Minibinder mutations against a DUF4398 domain-containing protein

The binder covers a helical surface of a DUF4398 domain-containing protein from Gammaproteobacteria, where aromatic and aliphatic side chains lie among arginines and glutamates. It is a 66-residue minibinder that meets this surface with its second and third helices. All structures and binding effects described here are computed, and none has been measured.

Target sequence: MSCRHVIAFTLLGGLVAGCASEPPTFADRVMAEGQSRVEIARQWEKGSDEASRGEERVKAGRRLLDEGRAELREGEKLIASGNVAVRNSREAYRSLSLASEATVTARDADRRNERLEQIAEEWREGESRIKRGRERVEAANERIEEGESRLRSGQQLIDRGRDLMRSAENRYQRNESQS

Starting binder: MKYRFSDEDVRTLEAHARRTGDTMLEAALDDYKASRDSSGPSEVAAKFIFILLKGDAEALEEFLRR

The first mutant combines p.Met24Ile in helix 2 with p.Pro41Arg in helix 3, and under this pair, interaction with the target is predicted to be favoured. Met24 rests against target Trp123 and Arg124, and the branched isoleucine keeps both while adding Glu127. Pro41 only grazes target Ser97 and Ser100, whereas the longer arginine hydrogen-bonds to Ser97 and lies against the oppositely charged Glu101. Either mutation could account for the gain, and both are carried forward.

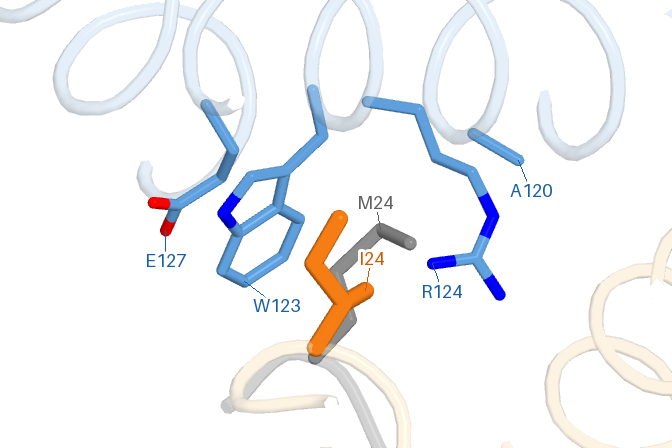
Close-up of p.Met24Ile, with the old side chain in gray, the new one in orange, and target Ala120, Trp123, Arg124 and Glu127 in blue. Each close-up shows one of several predicted models, with close polar atoms joined by dashes; a bond that most other predictions lack is treated as absent in the text.

The binder bearing p.Phe48Glu is predicted to fall far short of the best design so far. From helix 3, Phe48 spans a hydrophobic patch formed by target Tyr93, Leu116, Ile119, Ala120 and Trp123. Glutamate retains only Leu116 and forms a salt bridge with target Arg112. The binder also shifts, gaining some helix 2 contacts while its Arg41 leaves target Ser97 and Glu101. An ion pair apparently cannot replace a ring covering this patch, and Phe48 stays.

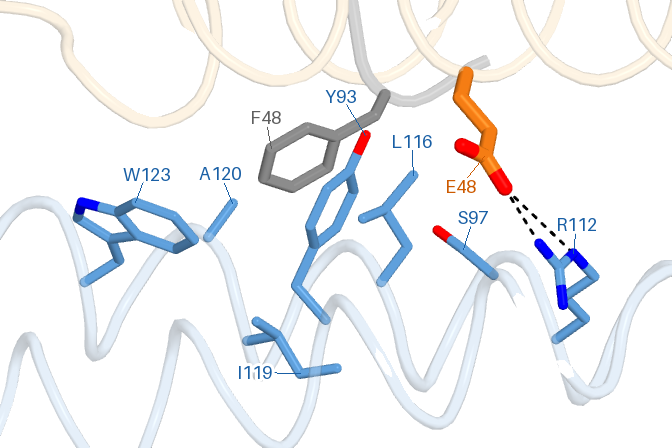
Close-up of p.Phe48Glu with target Tyr93, Arg112, Leu116, Ile119, Ala120 and Trp123.

Introduced into the best design so far, p.Ala27Phe produces a predicted gain in binding. The small alanine in helix 2 scarcely reaches target Trp123, while phenylalanine meets Arg90, Tyr93 and Trp123. The ring probably fills vacant space beside the two target aromatics, with the arginine offering further surface to lean on. This mutation is carried forward.

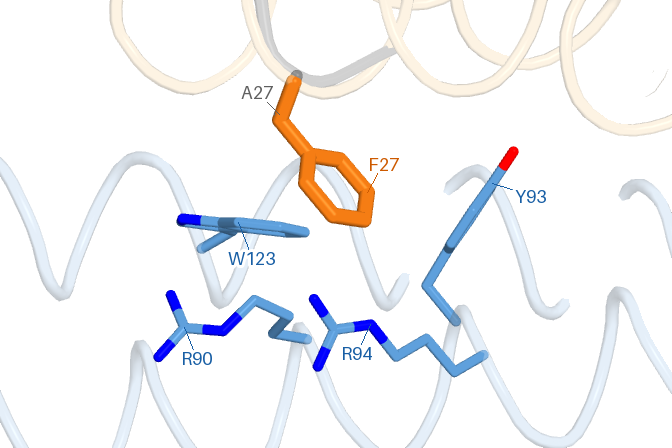
Close-up of p.Ala27Phe with target Arg90, Tyr93, Arg94 and Trp123.

The computed binding call for p.Arg66Val is no appreciable change. This is the binder's last residue, in a loop, and neither side chain makes lasting contact with the target. Its charge seems to matter little to the interface, and Arg66 is retained.

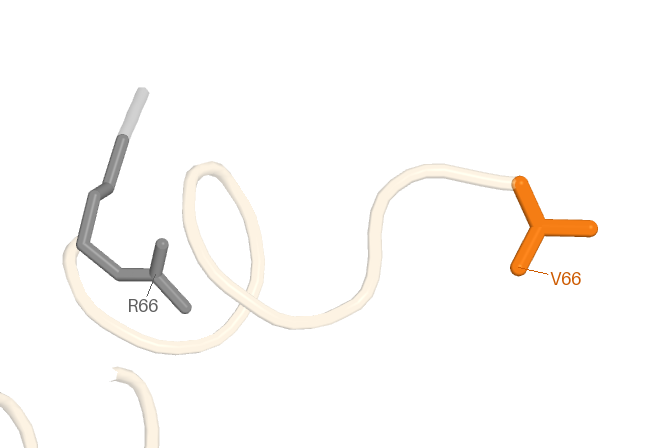
Close-up of p.Arg66Val, with the old binder laid onto the new pose and no target residue near enough to draw.

Under p.Leu53Ile, interaction with the target is expected to be essentially unaffected. Although position 53 belongs to helix 3, neither isomer engages the target, so moving the side chain's branch point has no evident contact to improve. Leu53 stays.

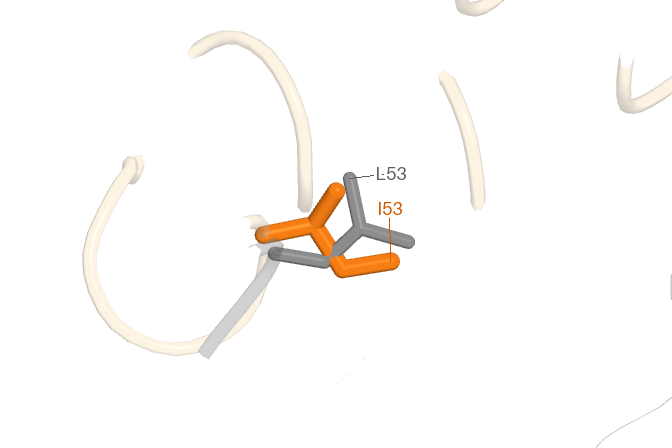
Close-up of p.Leu53Ile, with no target residue near enough to draw.

The binder bearing both p.Leu53Ile and p.Ala59Ile is predicted to perform like the best design so far. Position 59 is in helix 4 and, like position 53, stays off the target before and after mutation. A backbone hydrogen bond appears between binder Leu52 and target Arg124 without evident benefit, and neither mutation is kept.

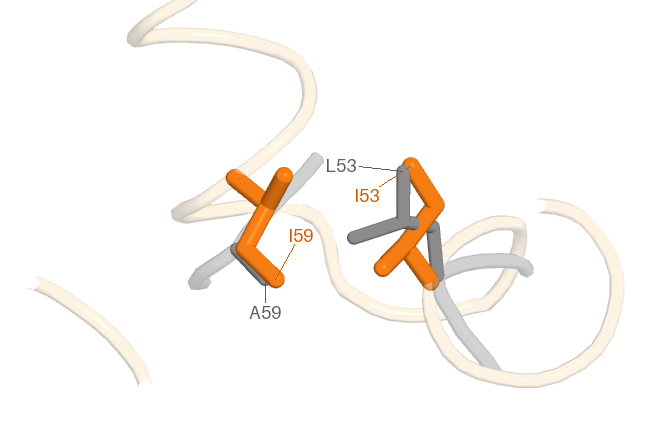
Close-up of p.Leu53Ile and p.Ala59Ile, with no target residue near enough to draw.

Introduced together into the best design so far, p.Glu43Gln and p.Lys47Ser produce no net change in modelled binding. Both sit in helix 3. Position 43 only brushes target Arg112, whether charged or neutral. Lys47 lies along target Asn113 and Leu116, while the shorter serine just skims these and Arg112. The lysine's contacts therefore look dispensable, at least in this pairing. The pair is not adopted.

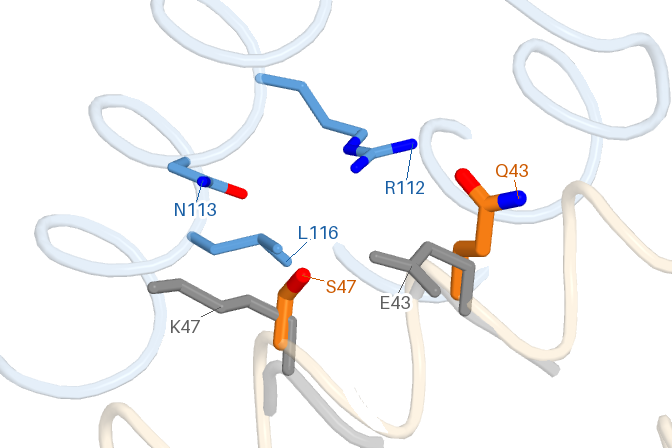
Close-up of p.Lys47Ser and p.Glu43Gln with target Arg112, Asn113 and Leu116.

For p.Phe50Arg, the predicted binding call is no change. Exchanging an aromatic ring for a positive charge is chemically drastic, but neither residue at this helix 3 position holds a contact with the target. The backbone hydrogen bond between binder Leu52 and target Arg124 appears here too. Phe50 is retained.

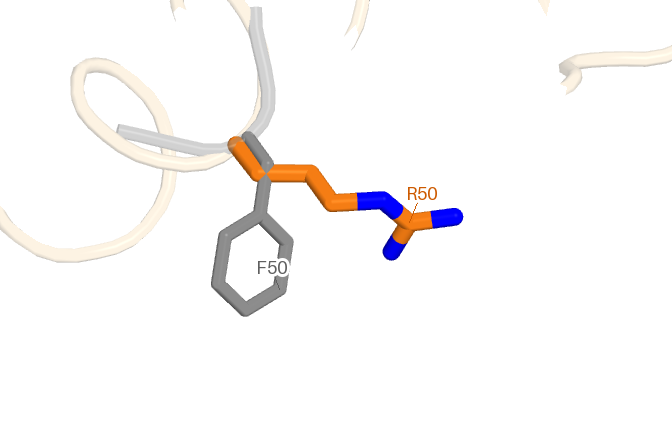
Close-up of p.Phe50Arg, with no target residue near enough to draw.

Under p.Ile24Trp, interaction with the target is predicted to be strongly disfavoured. Isoleucine fits against target Trp123, Arg124 and Glu127, but tryptophan keeps only Trp123. The salt bridge from binder Asp22 to target Arg124 is lost, as are the hydrogen bond from binder Thr23 to target Glu127 and the contact of binder Phe48 with target Leu116. The indole is probably too bulky to let the surrounding residues settle, and Ile24 stays.

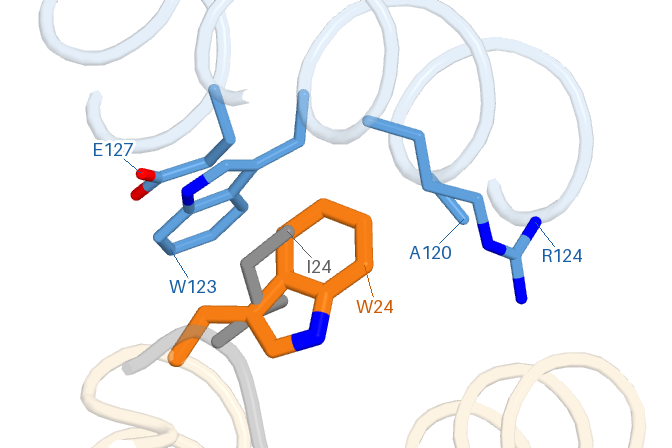
Close-up of p.Ile24Trp with target Ala120, Trp123, Arg124 and Glu127.

The binder bearing p.Ile24Asp is computed to underperform the best design so far by a wide margin. Aspartate touches target Trp123 and hydrogen-bonds to it, but gives up isoleucine's fit against Arg124 and Glu127 and puts a negative charge near that glutamate. Elsewhere, binder Val44 leaves target Arg112 and binder Lys54 loses its salt bridge to target Glu117. New hydrogen bonds join binder Ser38 and Leu52 to target Glu101 and Arg124, respectively, but repulsion and lost nonpolar contact likely outweigh them. Ile24 is again retained.

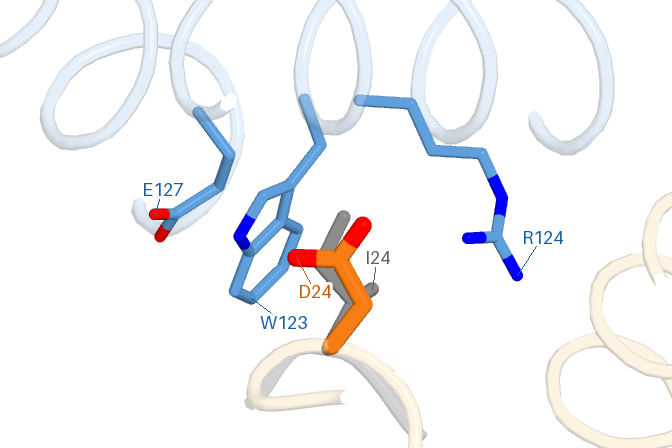
Close-up of p.Ile24Asp with target Trp123, Arg124 and Glu127.

Added to the best design so far, p.Tyr3Lys and p.Ser39Pro produce no net change in predicted binding. Position 3 lies in a loop and position 39 in helix 3, and neither has a persistent partner on the target with its old or new side chain. Neither mutation is kept.

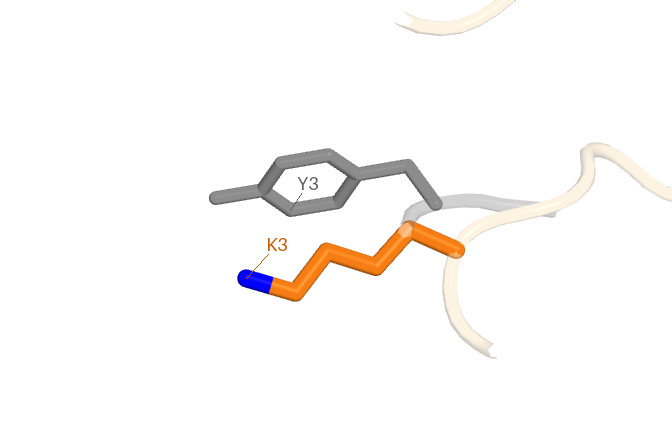
Close-up of p.Tyr3Lys, with no target residue near enough to draw.

The computed binding call for p.Phe27Ala with p.Val44Phe is a large loss. Returning to alanine removes the ring's contacts with target Arg90 and Tyr93 and leaves only a faint touch on Trp123. In helix 3, Val44 sits against target Tyr93, Ser97, Arg112 and Leu116, and phenylalanine there trades Arg112 for Leu96 and Ser100. The salt bridge from binder Lys54 to target Glu117 also disappears. Since Phe27 is favoured when introduced alone, its removal probably contributes. Phe44 does not compensate, though its own effect is unresolved, and both mutations are dropped.

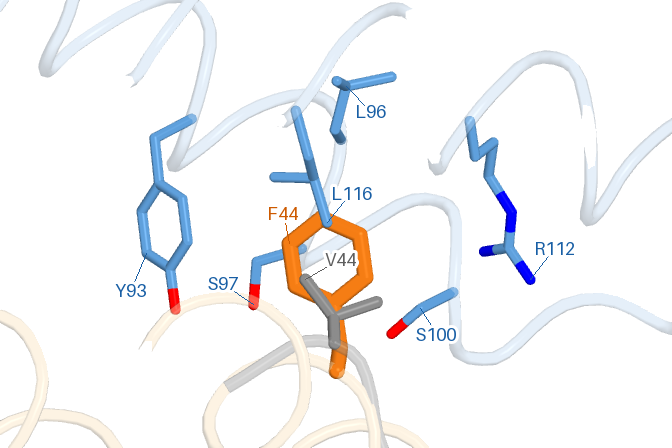
Close-up of p.Val44Phe with target Tyr93, Leu96, Ser97, Ser100, Arg112 and Leu116.

Under p.Ser42Gln, interaction with the target is expected to be about the same. Glutamine offers a longer polar side chain at this helix 3 position, yet like serine it finds no stable partner on the target. Ser42 stays.

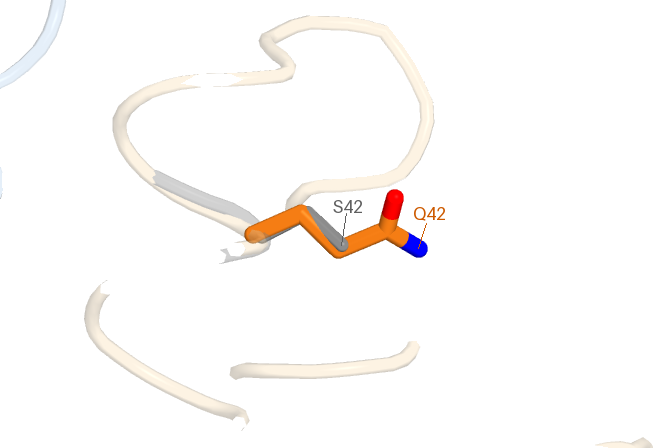
Close-up of p.Ser42Gln, with no target residue near enough to draw.

The binder bearing p.Glu43Gln and p.Ala59Val is predicted to roughly match the best design so far. Position 43 loses its marginal contact with target Arg112, and position 59 remains off the interface. Binder Leu52 again gains a backbone hydrogen bond to target Arg124 with no evident advantage. The pair is not carried forward.

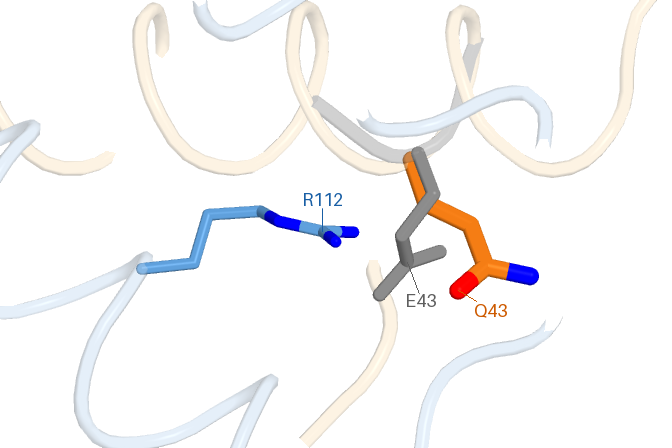
Close-up of p.Glu43Gln with target Arg112.

Introduced into the best design so far, p.Ile24Tyr and p.Ile51Glu produce a large predicted loss in binding. Tyrosine keeps target Trp123 and Glu127 but loses Arg124. As with tryptophan, binder Asp22 and Thr23 lose their polar links to the target, and here binder Phe27 also leaves target Arg90. Ile51 in helix 3 rests on target Leu116 and Glu117. Glutamate gives up Leu116 and sets a like charge against Glu117, although it gains a backbone hydrogen bond to Arg124. Crowding at position 24 and repulsion at position 51 are both plausible causes, but this mutant cannot separate them. Neither mutation is kept.

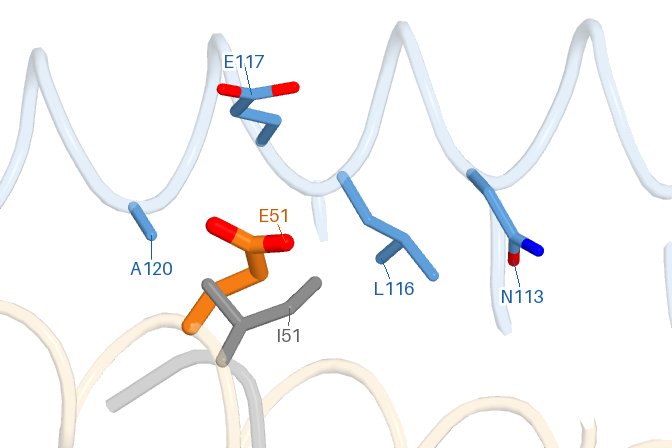
Close-up of p.Ile51Glu with target Asn113, Leu116, Glu117 and Ala120.

The best design overall carries p.Met24Ile, p.Ala27Phe and p.Pro41Arg. It is predicted to bind far better than the starting binder, and its interface is modelled with confidence.

Final binder: MKYRFSDEDVRTLEAHARRTGDTILEFALDDYKASRDSSGRSEVAAKFIFILLKGDAEALEEFLRR

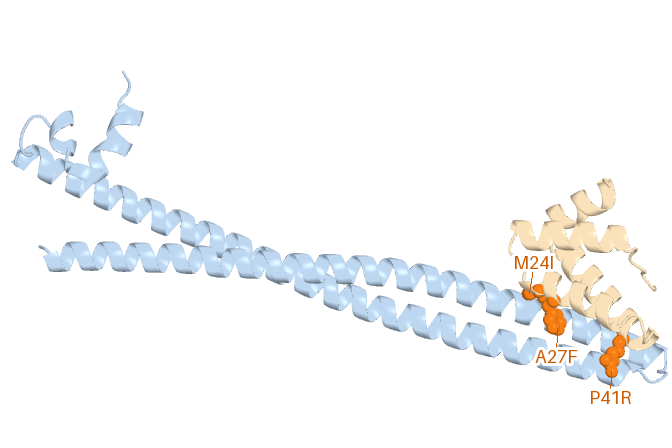
The whole final complex, with the target in pale blue, the binder in pale orange and the side chains that differ from the start as orange spheres.

For this target, the predictions favour a hydrophobic centre in which binder Phe48 covers target Tyr93, Leu116, Ile119, Ala120 and Trp123, and binder Phe27 adds a second ring against Arg90, Tyr93 and Trp123. Binder position 24 appears to suit a medium-sized nonpolar side chain, with isoleucine strongly preferred to tryptophan or aspartate. Binder Val44 and Ile51 extend the aliphatic cover around target Leu116, though neither is tested alone.

Around this centre, the favoured design pairs binder Asp22 with target Arg124, binder Arg41 with target Glu101 and binder Lys54 with target Glu117 in salt bridges. Binder Thr23 and Asp31 hydrogen-bond to target Glu127 and Tyr93, respectively. The separate worth of these polar links is untested. The predictions argue against acidic residues at binder positions 24 and 48 and a bulky ring at 24, and less certainly against an acid at 51. Mutations at positions with little or no target contact leave predicted binding about the same, and in these mutants a new hydrogen bond or salt bridge does not make up for lost hydrophobic fit.